Thiamine-phosphate synthase from the Pasteurellaceae is an enzyme of vitamin B1 biosynthesis. The site studied here consisted largely of loops, with a basic patch on one side and a hydrophobic surface on the other.

The target sequence was: MDKSILRCYLVAGTQDCRHLSQYDASQPQQTLLDRLEQALKAGITCYQFREKGQFSLQDPQQIEQLAHQCQHLCQQYNVPFIINNDVQLAEKLHADGIHVGQKDFAVDKLAQQIQGKMLIGLSVNTLPQAKQHNAFNGVDYYGCGPIFPTFSKADAAPDVGINFVQFLREQGINKPLVAIGGIRTEHVPALLQAGADGVAVISTIMQSANITATVKQILNA

The starting design, a two-helix minibinder of 63 residues, was: SNVFEDPEFQDLMEAFMDIAEEIIDLGGNPDDPEVRLLMARFEQIRRALLEMMEQDKMEQMRQ

Predicted structure:
């Protein structure tokens, strides 16, 4: 896997469009597609489809149709399309990858099922978790966080997440790694210095008044 | 003797991640009482993690 795809990694679903004036809770799909296309034009390097939570679409057929439309956009820009958690949907759409957490699926069994047809990303929260799959070729990259949730305004330092990334690298964890969780553009240089290969963001791009400037700031950090 | 190797710290990191994801999935609105309670718990865990990291740093400097 080319780890450069991790540099500017967007995670989003329709629930992340709720601040936009064109957002319509009864039919939010076009708002996500328009916002995703702006991000793709700006130069994001990876997109994860995450349609989850209280304010997301709930109808599986609508979710699948939207996921396929997002995939089509990503293909037009040669950007990897990653599915959050849903192995069946990822296989059905022939997604470029799937991202799972420690509780979502046994990643060793997932790797056997996928047989290299998709990238596999795995969230890790502790050193034992990172050690377990560091040399395992069935896992292509780690996601590591949270750094900060989007509701943190008091500017509490992201020292836990940055120090954890640095600690993993000091312990010989060398798998490609994307830092996740509440990351603002000013955090990116410190995360790269600590050893992350990129950043995964939701609101930093989705709520940006100037997506192009935001994406360029991440890419040029 | 690194704090990131401490099982209690590791358990708190797991809880930290779980609560963060739950807040996101509920929409993150602090006017929602359920979200506000989760945000308070999230901050308690964050402070505990930072305090453990500071204590570990001070212990290493004592020699």

All structures were predicted, and every binding outcome was computed from them rather than measured. In the starting model, binder residues D18, E21 and D25 faced the target's R50, K52 and K103, while the binder's N-terminal loop and both helices lay along the surface spanning target P146 to F167. Each step mutated the parent sequence, meaning the best design up to that point.

The first step combined E14V and L26F in helix 1. E14 had hydrogen-bonded to target Q129, and L26 had grazed target Q54 and F55. The substitutions were predicted to be neutral for affinity, and the parent sequence was kept. Both new side chains made only glancing contact, suggesting that the lost hydrogen bond had been worth little.

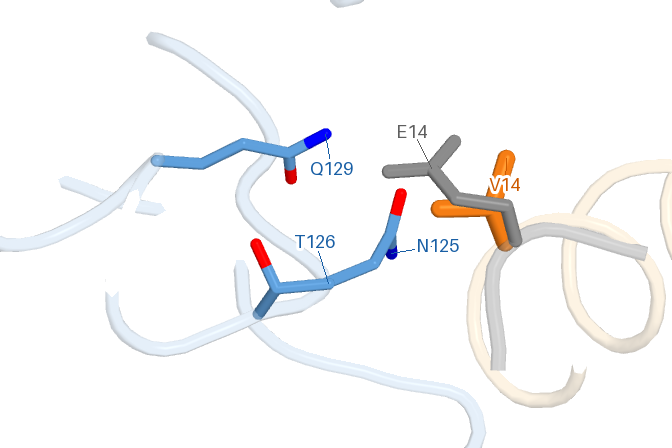
E14V beside target N125, T126 and Q129, with the old side chain gray, the new one orange and target residues blue. Each close-up shows one of several predicted models, with close polar atoms joined by dashes; the discussion ignores those that don't recur across predictions.

The second step paired F4K in the N-terminal loop with L49Q in helix 2. F4 had rested against target N163, F164 and F167, whereas L49 had only brushed target V160. The pair was a large predicted setback and was discarded. No reliable pose emerged, probably because a charged lysine was a poor substitute for a ring among aromatic neighbours, although F4K was not tested alone.

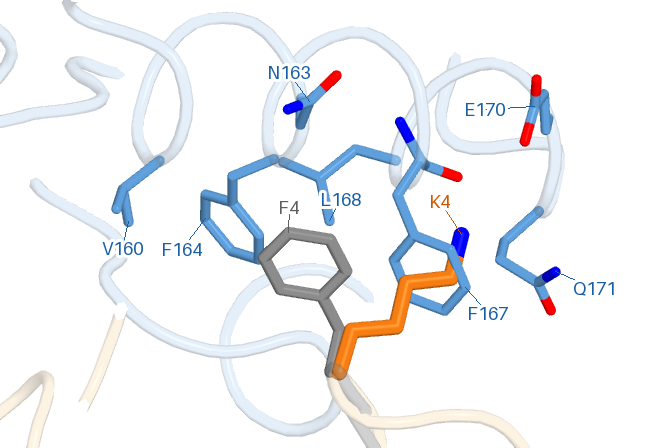
F4K laid onto the earlier design's pose, near target N163, F164 and F167.

The third step evaluated N2L and F42Y. Loop residue N2 had touched target F167, and F42 in helix 2 had met target P149 and F151. The variant was modelled to bind about as tightly as the parent sequence, which stayed. L2 made no lasting contact, while Y42 kept the same partners, as might be expected when the aromatic ring is preserved.

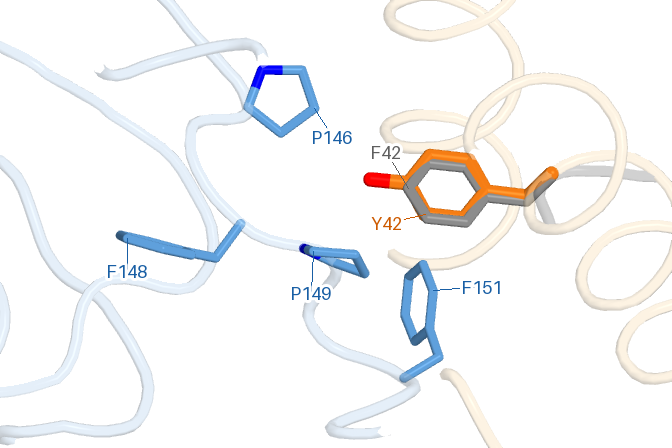
F42Y with target P146, F148, P149 and F151.

The fourth step introduced M17L, D25E, E43M and A48V. In helix 1, M17 had contacted target N125, G145 and P146, while D25 had formed salt bridges with target R50 and K52 and a backbone hydrogen bond with Q54. The two helix 2 residues had no steady partners. Predicted binding moved sharply downward, and the set was dropped. The complex could not be modelled with confidence. A longer acid may have fitted the basic patch poorly, but the four effects were inseparable.

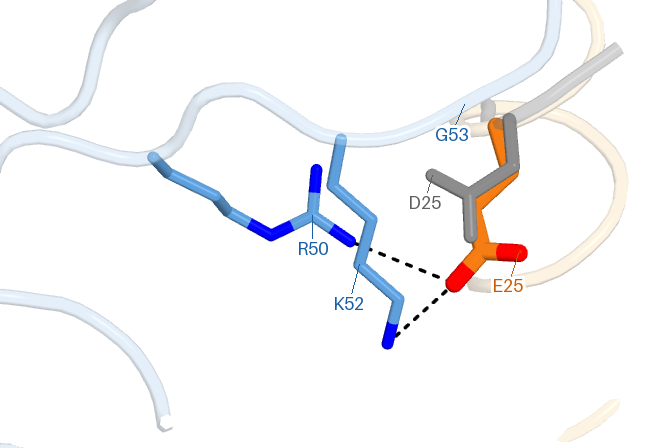
D25E with target R50, K52 and G53.

The fifth step made M17L, D18N, E21Q and F42A. Besides the packing residues M17 and F42, this altered D18, salt-bridged to target K103, and E21, salt-bridged to target R50 and K52. The substitutions greatly reduced predicted affinity and were rejected. The binder found no dependable placement, plausibly because it had lost both charge complementarity and an aromatic contact.

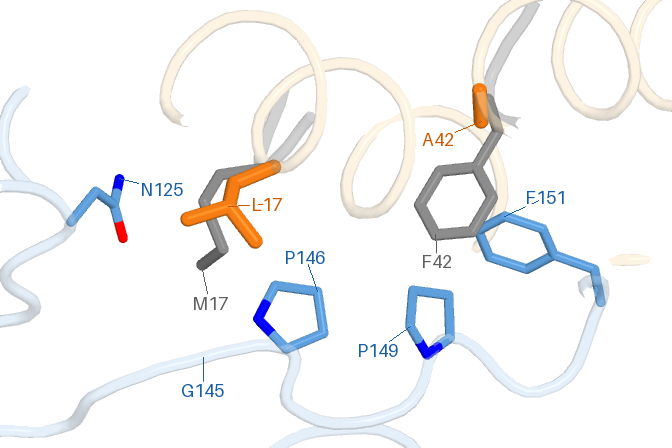
M17L and F42A with target N125, G145, P146, P149 and F151.

The sixth step joined F16Y to L26F. F16 in helix 1 had lain against target P146, and L26 had skimmed target Q54 and F55. The computed result was a setback, and neither was kept. Y16 still met P146 and F26 settled against Q54, but binder G27 lost its backbone hydrogen bond to target R18. The larger side chains may have nudged the loop between the binder's helices.

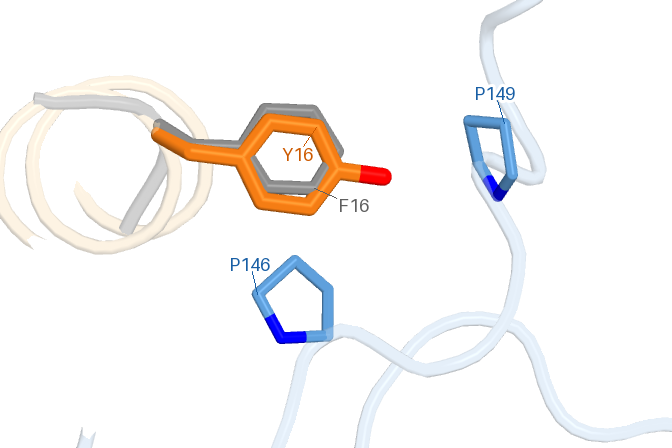
F16Y with target P146 and P149.

The seventh step examined E14I and M53Y. E14 had bonded to target Q129, and M53 in helix 2 had leaned on target V160 and N163. The result was a tighter predicted binder, which became the parent sequence. I14 packed against target T126, and Y53 kept the V160 contact while hydrogen-bonding to N163. Tyrosine offers both a nonpolar ring and a polar tip, which probably suited these neighbours, though either mutation could have supplied the gain. Binder M13 and L50 meanwhile drew away from target V160.

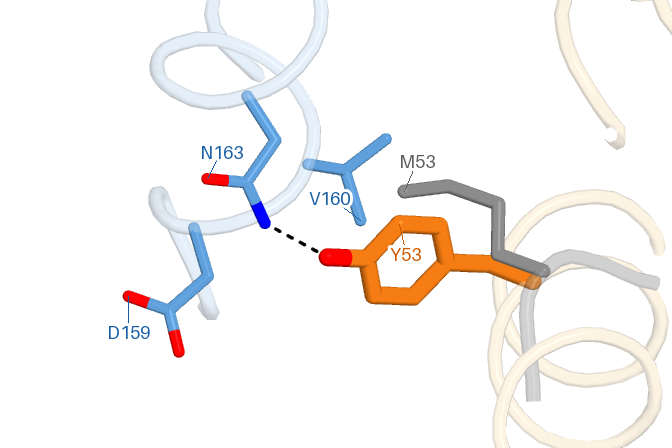
M53Y with target D159, V160 and N163.

The eighth step coupled M13L with the reversion Y53M. M13 in helix 1 had been touching target P146, and Y53 had engaged target V160 and N163. The direction of computed binding was downward, so the parent sequence stood. L13 scarcely reached the target, and M53 retained the packing without the hydrogen bond. This was consistent with a useful role for tyrosine, although M13L may have shared the cost.

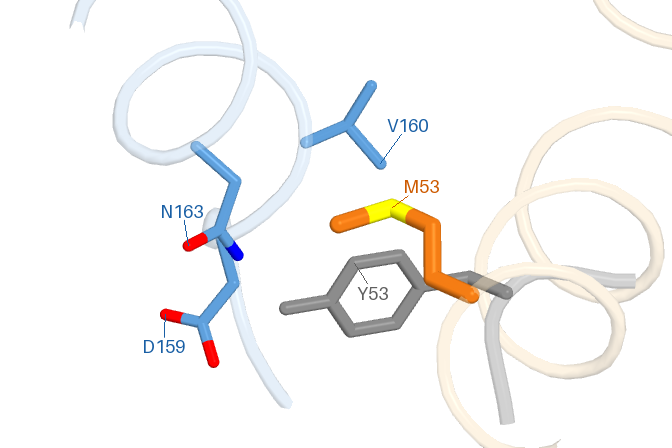
Y53M with target D159, V160 and N163.

The ninth step comprised F4Y and M17G. F4 had sat against target N163, F164 and F167, and M17 against target N125 and P146. The substitutions left predicted affinity about unchanged and were not adopted at this step. Y4 preserved the ring contacts and added hydrogen bonds to the backbone of target V160 and F164, while G17 hardly met P146. A gain at one position may have offset a loss at the other.

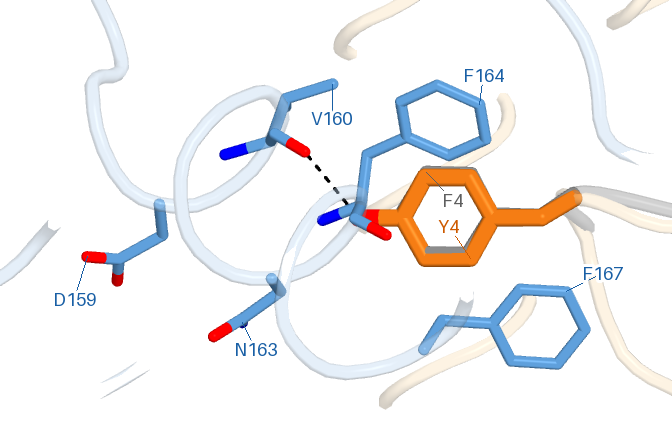
F4Y with target V160, N163, F164 and F167.

The tenth step brought F16Y, E21L, G27M and L50M together. F16 had contacted target P149, E21 target R50 and K52, G27 target R18, and L50 target A157. The combination was modelled as a setback and was set aside. Y16 gained a hydrogen bond to the P149 backbone and M50 reached target V160, but L21 could form no salt bridges and M27 lacked the bond to R18. Losses at the basic patch apparently outweighed the additions.

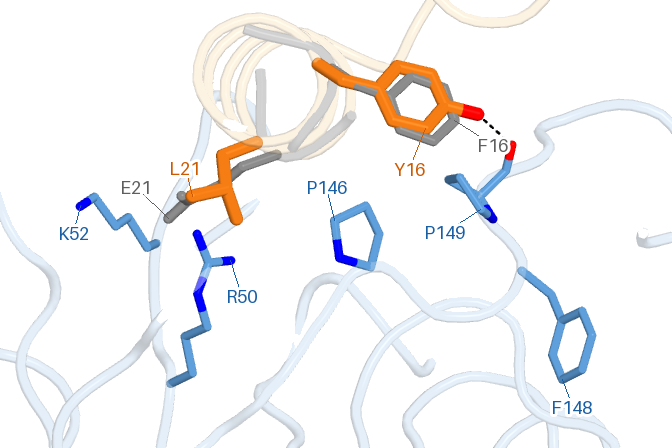
F16Y and E21L with target R50, K52, P146 and P149.

The eleventh step tested M13E, E21P, F42D and L50I. The original residues had met, respectively, target P146, the R50 and K52 pair, P149 and F151, and A157. The variant was predicted to be a far looser binder and was abandoned. The pose shifted, leaving none of the new residues in steady contact. Proline probably disturbed helix 1, and the new acids were ill matched to nonpolar partners.

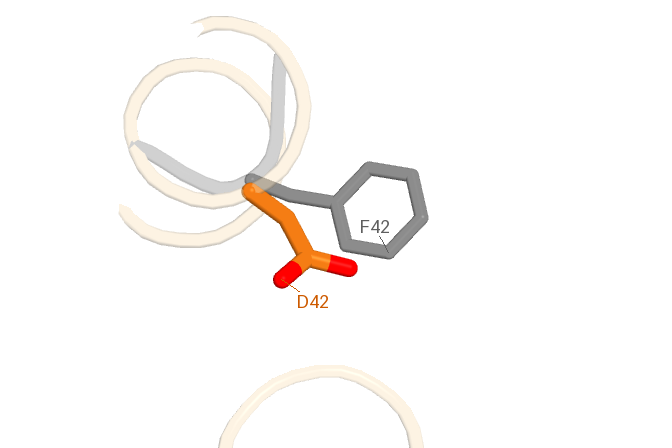
F42D, with the old binder laid onto the new pose and no target residue near enough to draw.

The twelfth step combined F4Y and M17G with E43M and E51R. F4 had adjoined target N163, F164 and F167, and M17 target N125 and P146, while neither helix 2 glutamate had a stable partner. Predicted binding moved upward, and all four mutations entered the parent sequence. Y4 again bonded to the target backbone, and G17 made little contact. Binder A20 and F42 now met target F148, and binder F9 met target V160, as binder I23 and M39 left target F151. Only M43 and R51 distinguished this variant from that of the ninth step, yet neither engaged the target, so their direct contacts did not explain the difference.

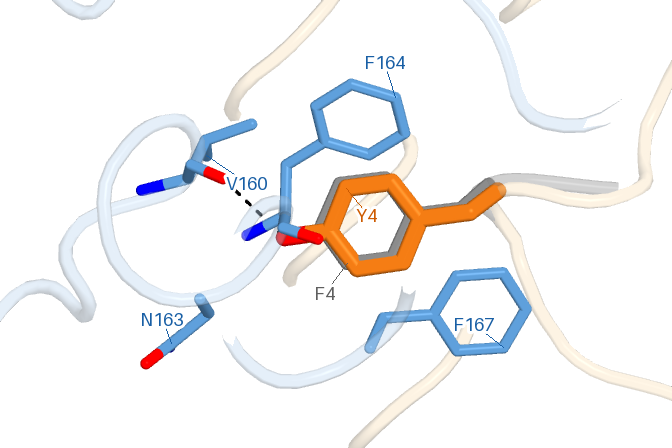
F4Y alongside target V160, N163, F164 and F167.

The thirteenth step placed L49E and E54Q in helix 2, where L49 had grazed target V160 and E54 target A157 and P158. The substitutions lowered computed affinity and were not retained. Neither new residue held a contact, and binder A20, F42 and R46 all lost their interactions with target F148. The cost may therefore have been indirect, arising from how the helices were seated.

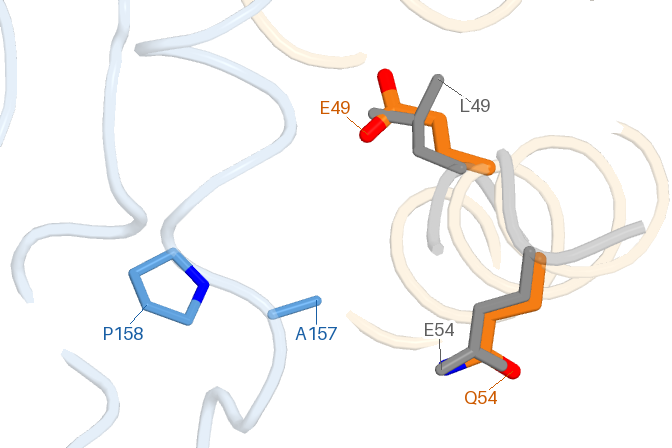
E54Q and L49E with target A157 and P158.

The fourteenth step made Q10A, I14F, D25K and G27R. Q10 had lain on target T126 and P128, and I14 on T126, while D25 had paired with target R50 and G27 with target R18. The prediction was a severe setback, and the parent sequence remained. No convincing pose was obtained. Repulsion between the new positive charges and the basic patch was a likely cause, though the other mutations may have contributed.

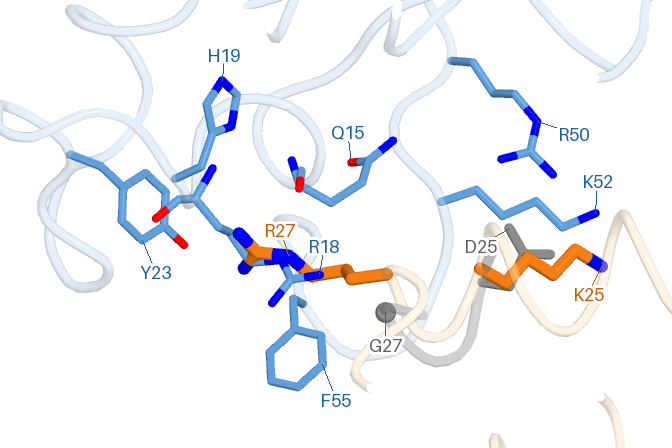
D25K and G27R laid onto the earlier design's pose, near target R18, R50, K52 and F55.

The fifteenth step assessed I24N and M58L. I24 in helix 1 had lightly touched target R50 and I202, and M58 in helix 2 had no regular partner. The variant was modelled to bind more loosely and was dropped. N24 lay against I202 and L58 stayed unengaged, but binder G27 lost its hydrogen bond to target R18. Asparagine, a weak helix former, may have unsettled the approach to that loop.

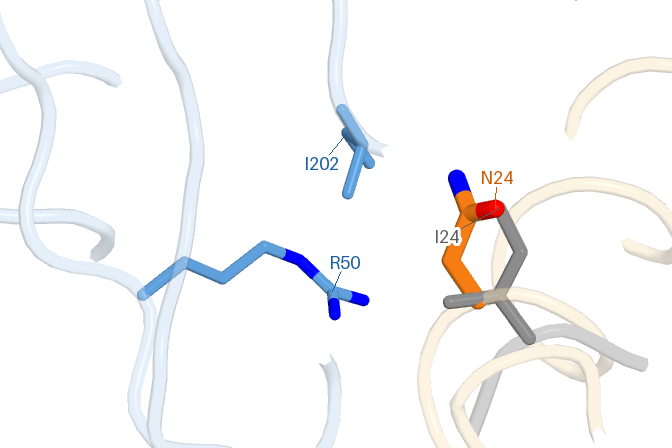
I24N with target R50 and I202.

The sixteenth step introduced Y4F, E5I, L26F and G27Y. Y4 had bonded to the backbone of target V160 and F164, E5 had touched target F167, L26 had brushed target Q54 and F55, and G27 had bonded to target R18. Computed binding fell steeply, and the set was rejected. F4 kept its packing without the hydrogen bonds, I5 and Y27 kept their partners, and F26 met Q54. Binder A20 and F42, however, parted from target F148. That change and the missing hydroxyl may both have mattered.

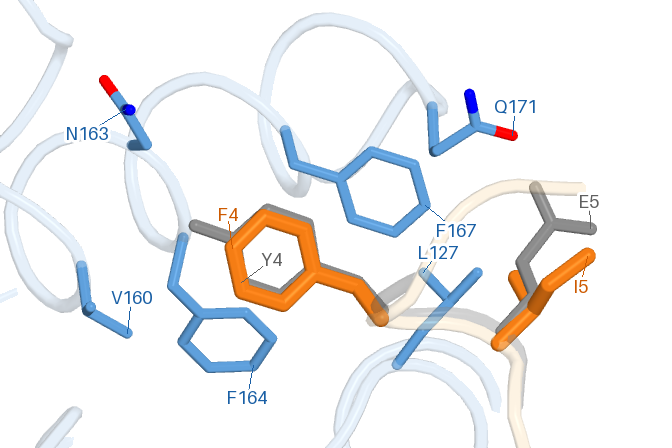
Y4F and E5I with target V160, N163, F164 and F167.

The seventeenth step comprised F9Y, A20I, G27D and F42V. F9 had rested on target V160, A20 and F42 on target F148, and G27 had bonded to target R18. The substitutions reduced predicted affinity and were discarded. D27 formed a salt bridge with R18 and I20 still met F148, but Y9 loosened, V42 lost contact, and binder R46 gave up its hydrogen bonds to the backbone of target F148 and P149. The new charge pair seemingly could not repay these losses.

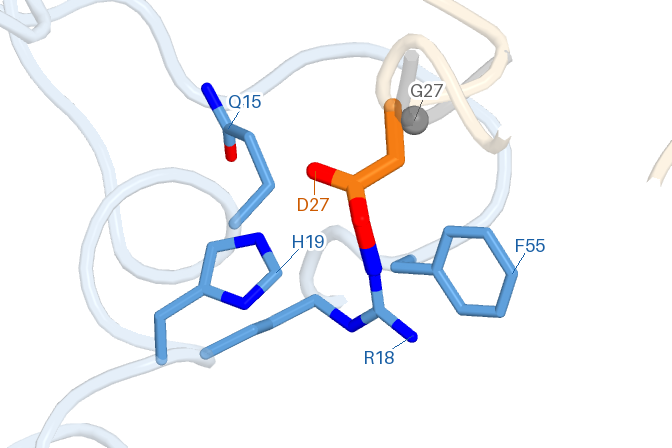
G27D with target Q15, R18, H19 and F55.

The eighteenth step paired F16V with Y53L. F16 had covered target P146 and F148, while Y53 had lain along target P158, V160 and N163, hydrogen-bonding to the last. The pair was a predicted setback and was not kept. V16 retained only P146 and L53 only V160, suggesting that smaller aliphatic side chains could not span the same surface as the rings.

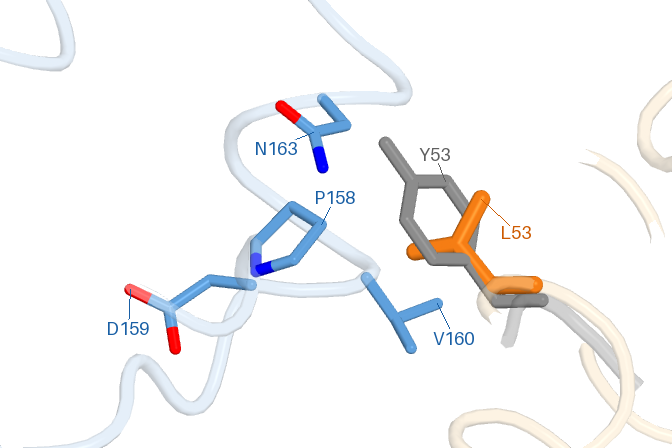
Y53L with target P158, D159, V160 and N163.

The best design overall came from the twelfth step. It carried F4Y, E14I, M17G, E43M, E51R and M53Y, had a confidently modelled interface, and was predicted to bind better than the starting design.

Its sequence was: SNVYEDPEFQDLMIAFGDIAEEIIDLGGNPDDPEVRLLMARFMQIRRALLRMYEQDKMEQMRQ

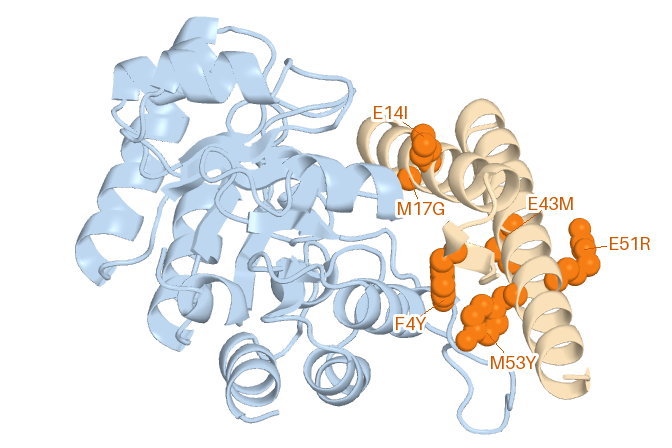
The final complex, with the target pale blue, the binder pale orange and side chains that differ from the start as orange spheres.

Taken together, the predictions favored a binder with acids facing the basic patch and aromatic rings facing the hydrophobic surface. On the charged side, binder D18 paired with target K103, E21 with target R50 and K52, and D25 with target R50, while G27 offered its backbone to target R18. On the hydrophobic side, binder F16, A20 and F42 gathered around target F148, supported by hydrogen bonds from binder R46 to the target backbone. Binder Q10 and I14 covered target T126, and binder F9 met target V160. Tyrosines at binder positions 4 and 53 combined packing with hydrogen bonding around target V160 to F164, whereas position 17 could do without a side chain.

The predictions disfavored variants that neutralized the acids at the basic patch, brought positive charge near it, or replaced interface rings with small or charged residues. Every variant that replaced G27 also fared worse. Because mutations were always made in groups, these preferences for individual positions remained inferences.